The surface this binder covers is a patch of strands and loops on a cyclophilin-like fold protein from Enterococcus, where aromatic rings sit among polar and charged side chains. The binder is a 63-residue minibinder with two main helices. Every structure and outcome we discuss is computed, not measured.

The target: MIRLRINGTEFHVVLEKNSAVKKLQEILPDTFSMNDLHQNEKYYDLSQKLPTNAQRVGMIEAGDVMLYGNSTLVIFYHSFETSYSYTRIGRIKNEGNLADQLGNGALEVERIH

The starting binder: MNLTPEEKAEAIAELRAMQAYLAGVSDIVAEGAPDGDPEADEFLKEMRGISYMLSQRISELKQ

In silico complex, binder last:
Amino acid sequence: MIRLRINGTEFHVVLEKNSAVKKLQEILPDTFSMNDLHQNEKYYDLSQKLPTNAQRVGMIEAGDVMLYGNSTLVIFYHSFETSYSYTRIGRIKNEGNLADQLGNGALEVERIH
Amino acid sequence: MNLTPEEKAEAIAELRAMQAYLAGVSDIVAEGAPDGDPEADEFLKEMRGISYMLSQRISELKQ
């Protein structure tokens, strides 16, 4: 599990068990900025490539955390159908409206240890 | 103006085919581009954005 603080709220990411997640935990900074794409995803380009196992997912759910390609960490905050492939990283354990909590703009994210 | 169920199904099928095409082109670019190529990175981000817009149109037609 990874704990993130965003806009004063703590989010818990329940992690998959795979090599991408293992490497991500080693290289993810203590603080980083995520950009917004089309009011649908927040993304952060990692400084290193991760091992991947990209697969078609069919459906994205709000709170899904994915790796696009080998170095783009993505948090989705809407549910939608897609033809794209991702490596699954995890999912935000979330009881609220994630779109409202994350907002439309860039985010400053703090990893809590 | 309302589309018939058959017209909606045809439109949805076309939008899904467009999404599949964008995903396929994106795979080719991601595989063929040099690591860290800013033009490829920007292209791939644009394609994800367009694909999401297609998803929104599909959702609207299903209503």

On the target, the strands supply L37, N40, E41, Y43 and Y68, and the loops supply H38, K49 and the stretch from F80 to Y84. Each mutant is compared with the working design, the best so far. Swaps always refer to the binder.

We begin with Q19T+R48L, one swap in each helix. The starting binder has no reliable pose, so neither old residue has a known partner. The prediction for this variant: no gain, no loss. Shortening a polar side chain and removing a charge leave the pose unsettled.

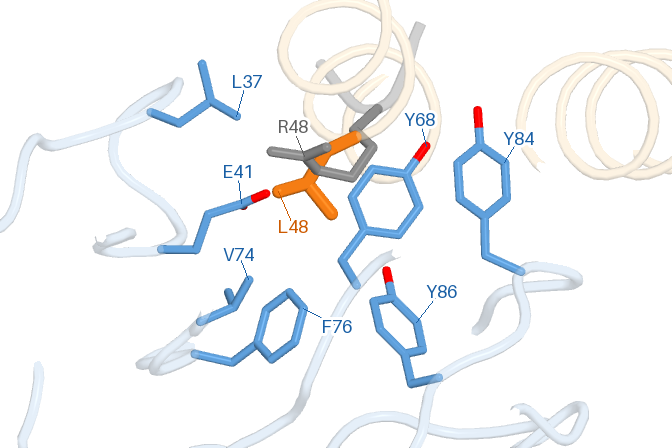
R48L near target L37, E41, Y68 and Y84, with the old side chain gray, the new one orange and target residues blue, as in all close-ups. Here and below, any dashes link polar atoms that lie close in one sampled model; the text follows the consensus of the predictions, so the two can differ.

L22M replaces a first-helix leucine, also without assignable contacts. Here's what it does: it keeps predicted affinity about the same. One greasy side chain stands in for another, and the binder's position remains uncertain.

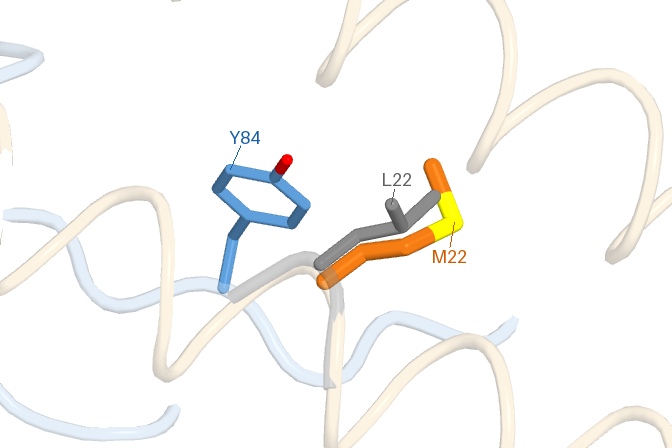
L22M beside target Y84.

Y52T+S55H changes two second-helix residues, again with no established partners. As a result, predicted affinity is lost. Without a trustworthy pose before or after, contacts cannot tell us why.

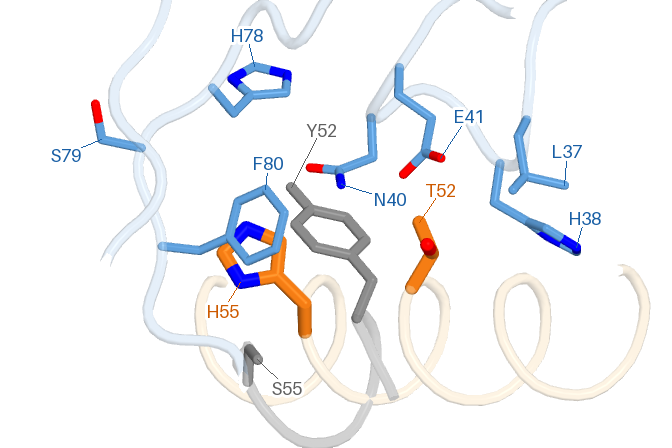
Y52T+S55H near target L37, H38, N40 and F80.

L22M+S55A revisits the methionine and removes a hydroxyl, at positions whose contacts are still unknown. The short version: likely no change in predicted binding. The pose stays unresolved, and we keep the starting sequence.

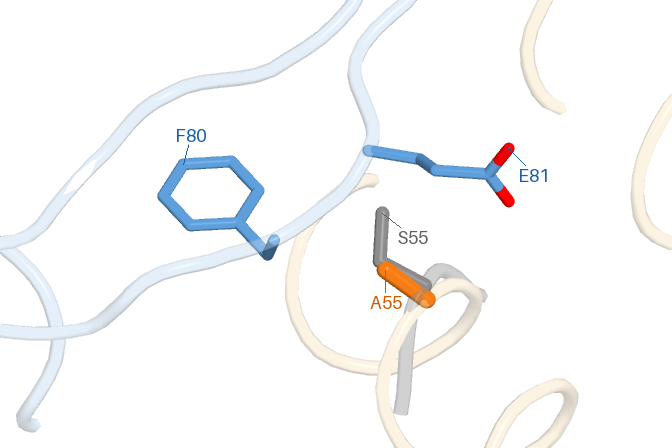
S55A beside target F80 and E81.

S26D+L44D puts an aspartate in each helix, replacing residues with no defined partners. It leaves the modelled hold far tighter, and becomes the working design. A clear pose appears: binder D26 packs against and hydrogen-bonds to target Y84, and binder D44 does the same with target Y68. Carboxylates are good acceptors for tyrosine hydroxyls, so these bonds plausibly anchor the helices, though we cannot divide the credit.

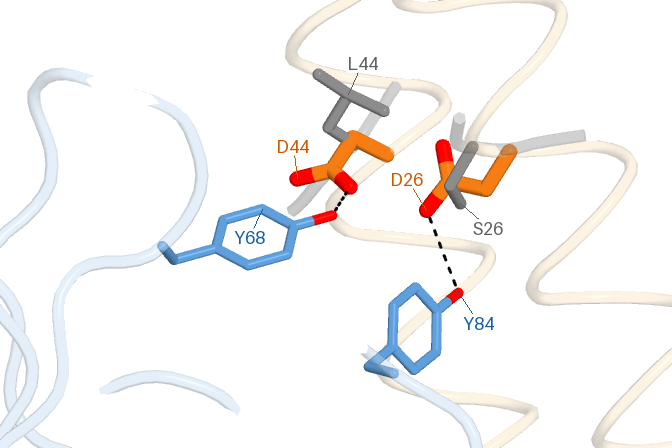
S26D+L44D with target Y68 and Y84.

Now Q19D+Y52I. Binder Q19 lies against target T82 and S83, hydrogen-bonding to the serine's side chain and backbone, while binder Y52 rests on target N40 and F80. This variant is a drop, predicted to bind far worse. D19 keeps the serine bonds but loses T82, and I52 leaves F80 for L37 and H38, keeping N40. Binder K45 trades target L37 and H38 for a salt bridge to target D45. The second helix may be sitting less well, but either swap could be responsible.

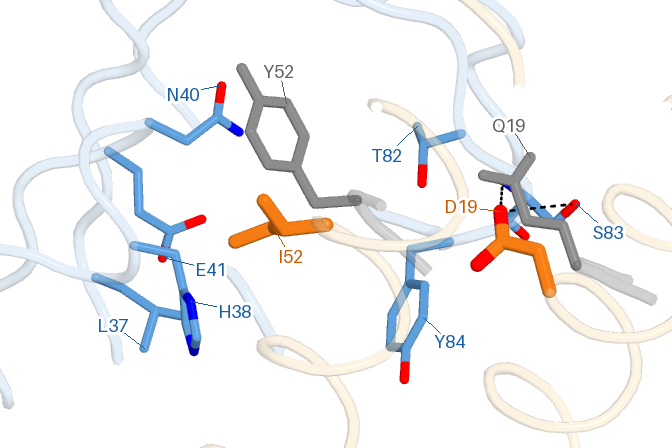
Q19D+Y52I near target L37, H38, N40, T82 and S83.

D44S+K62Q alters the aspartate bonded to target Y68 and a lysine, near the binder's end, that forms a salt bridge with target E81. Here's what that does: it sharply lowers predicted affinity. The pose becomes unreliable again, perhaps because two charged anchors go at once.

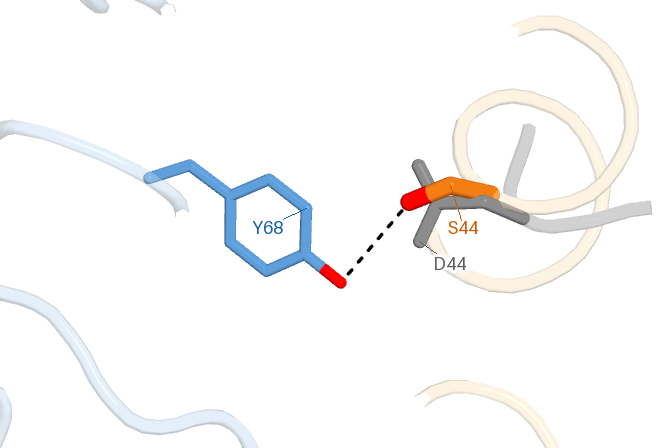
D44S beside target Y68.

R16P replaces a first-helix arginine that lies along target E81 and pairs with its charge. As a result, much predicted affinity is lost. Proline only grazes target S83, and binder Q19 loses its packing on T82 and S83. The missing salt bridge and proline's tendency to distort helices are both likely causes.

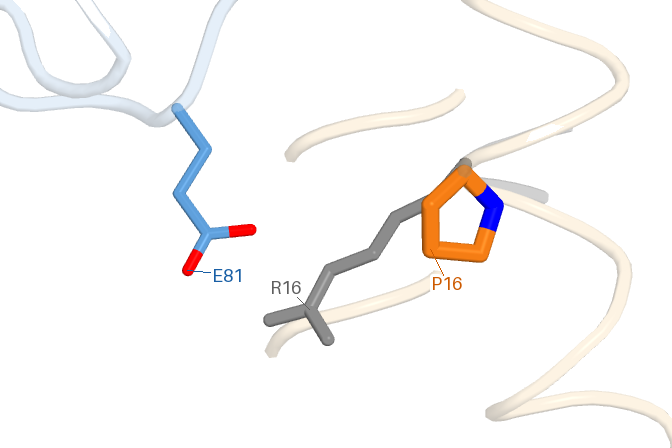
R16P with target E81.

Q19M changes just the glutamine that touches target T82 and hydrogen-bonds to S83. The short version: likely better binding, by prediction, so we carry it forward. Methionine keeps T82 and gives up the serine bonds, while binder S55 shifts from target F80 to E81, packing there but losing its bond to that backbone. A flexible nonpolar chain may suit threonine's methyl group, and exposed hydrogen bonds are often worth little because water competes for them.

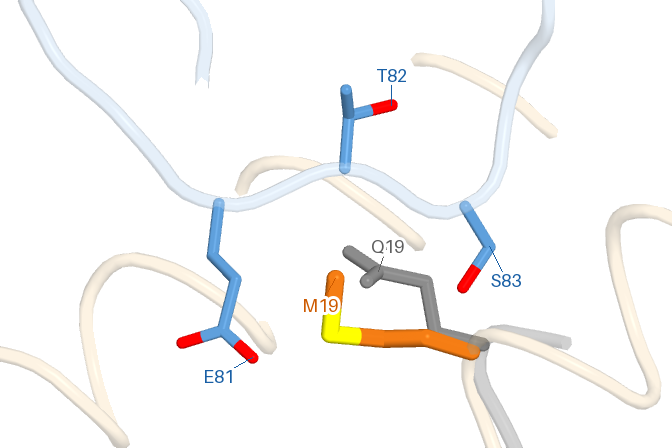
Q19M near target E81, T82 and S83.

D44E lengthens the aspartate bonded to target Y68 by one carbon. It leaves the modelled hold far looser. Glutamate still touches the ring, but the hydrogen bond is gone, and new contacts from binder R48 and S51 to target Y84 do not compensate. The charge is unchanged, so reach probably matters.

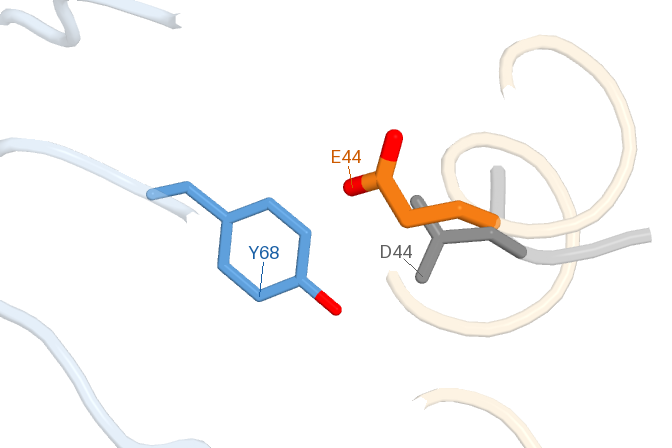
D44E beside target Y68.

D44N keeps the length of that same Y68 partner and removes its charge. This variant is a drop, with far weaker predicted binding. Asparagine only brushes Y68, and binder D26 moves its hydrogen bond from Y84 to Y68. Together with the glutamate result, this suggests position 44 needs both a short reach and a carboxylate.

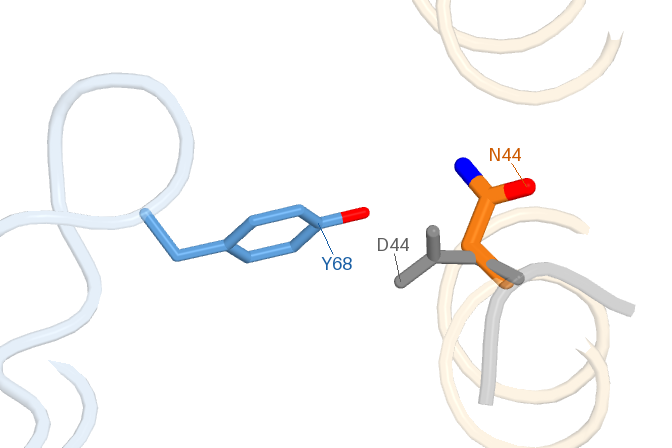
D44N beside target Y68.

P38E changes a proline early in the binder's second helix that has no lasting target contact. Here's what it does: it keeps predicted affinity essentially unchanged. The glutamate finds no steady partner either, which probably explains the indifference, although binder A20 gains a backbone hydrogen bond to target S83. The proline stays.

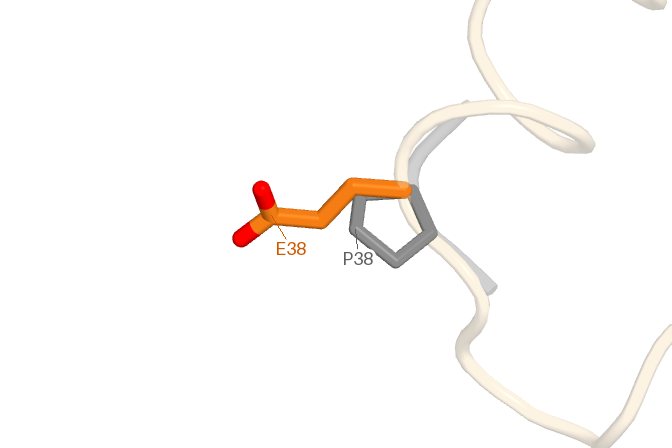
P38E, with no target residue close enough to be drawn.

A23S+D26Q changes a first-helix alanine resting on target S83 and Y84, along with the aspartate bonded to Y84. As a result, a great deal of predicted affinity is lost. Both new residues keep those contacts, and others appear nearby, so contacts alone do not explain it. A neutral amide may be a poorer acceptor, or a hydroxyl may be unwelcome against the ring.

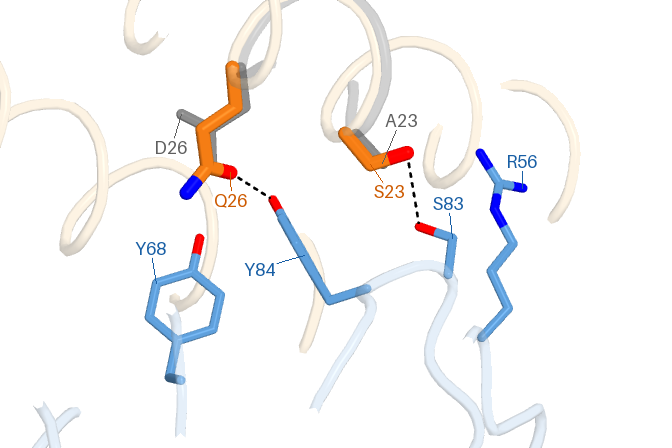
A23S+D26Q near target R56, Y68, S83 and Y84.

A23V+Y52L changes that same alanine on target S83 and Y84, plus the tyrosine on target N40 and F80. The short version: the prediction is better binding, and this becomes the working design. Both new residues keep the old partners, and binder S55 regains its hydrogen bond to the backbone of target E81. Valine may fill the space against Y84 more fully, and leucine, unlike the earlier isoleucine, still reaches F80. Neither swap is tested alone.

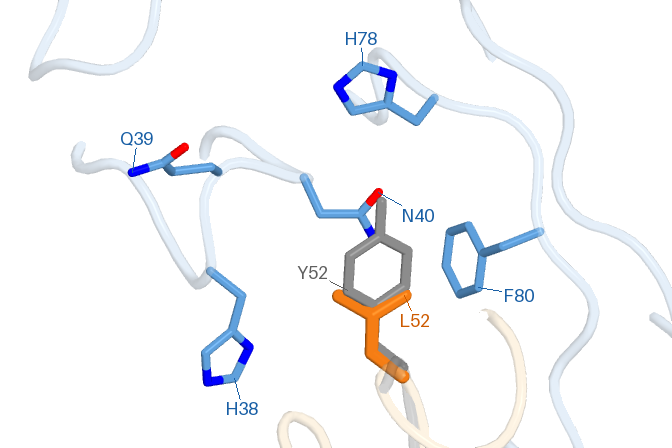
Y52L near target H38, N40 and F80.

M19H+G49T replaces the methionine on target T82 and a second-helix glycine that skims target H38. It leaves the modelled hold much looser. Histidine keeps T82 and restores the S83 hydrogen bonds, and threonine presses on H38, but binder K45 loses its backbone hydrogen bond to H38. Threonine may crowd that loop, or position 19 may prefer a nonpolar residue.

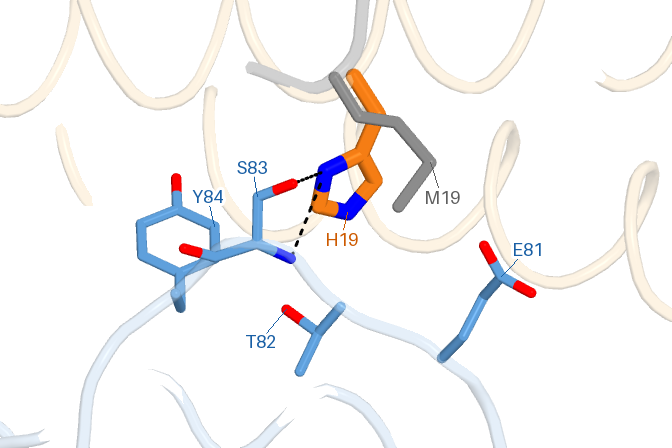
M19H near target E81, T82, S83 and Y84.

M47F+S55V changes a second-helix methionine in faint contact with target Y84, and the serine bonded to the backbone of E81. This variant is a drop, predicted to bind far worse. No dependable pose remains. Valine cannot make the serine's bond, and phenylalanine may be too bulky, but we cannot separate the two.

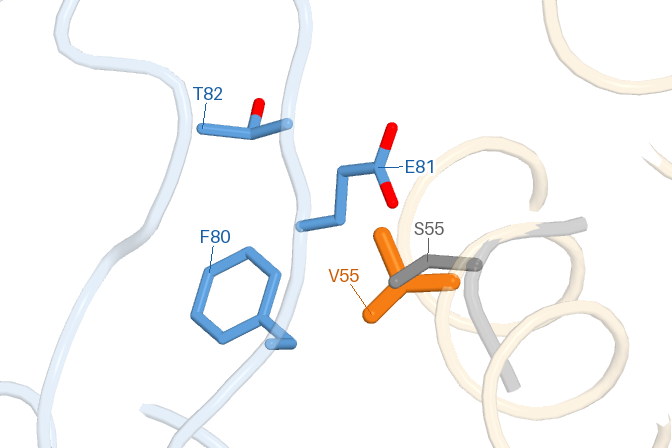
S55V near target F80, E81 and T82, with the mutant laid onto the earlier design's pose.

The best design overall therefore carries Q19M+A23V+S26D+L44D+Y52L. It has a confidently modelled interface and is predicted to bind far better than the start.

Its sequence: MNLTPEEKAEAIAELRAMMAYLVGVDDIVAEGAPDGDPEADEFDKEMRGISLMLSQRISELKQ

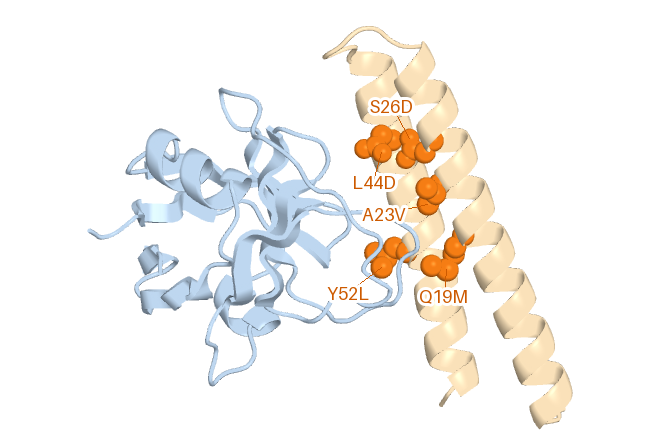
The final complex, with the target pale blue, the binder pale orange and side chains that differ from the start as orange spheres.

So what does this target want? The predictions favor aspartates at binder positions 26 and 44, hydrogen-bonded to target Y84 and Y68. The evidence is clearest at 44, where even glutamate and asparagine fall well short. They also favor moderate nonpolar side chains: methionine at 19 against T82, and, as a pair, valine at 23 against S83 and Y84 with leucine at 52 against N40 and F80.

Around these, the modelled interface uses complementary charges. Binder R16 and K62 pair with target E81, binder R48 pairs with E41 while lying against Y68 and Y84, and binder D35 pairs with target K49. Binder K45 packs against L37 and Y43 and bonds to H38 and Y43, and the small hydroxyl of binder S55 reaches the backbone of E81.

The predictions argue against proline at 16 and against replacing either aspartate. More tentatively, since these come from paired swaps, they discourage polar residues at 23, charged or aromatic ones at 19, and added bulk at 47, 49 or 55. Extra contacts alone are a poor guide, because several mutants gain them and are still predicted to bind far worse.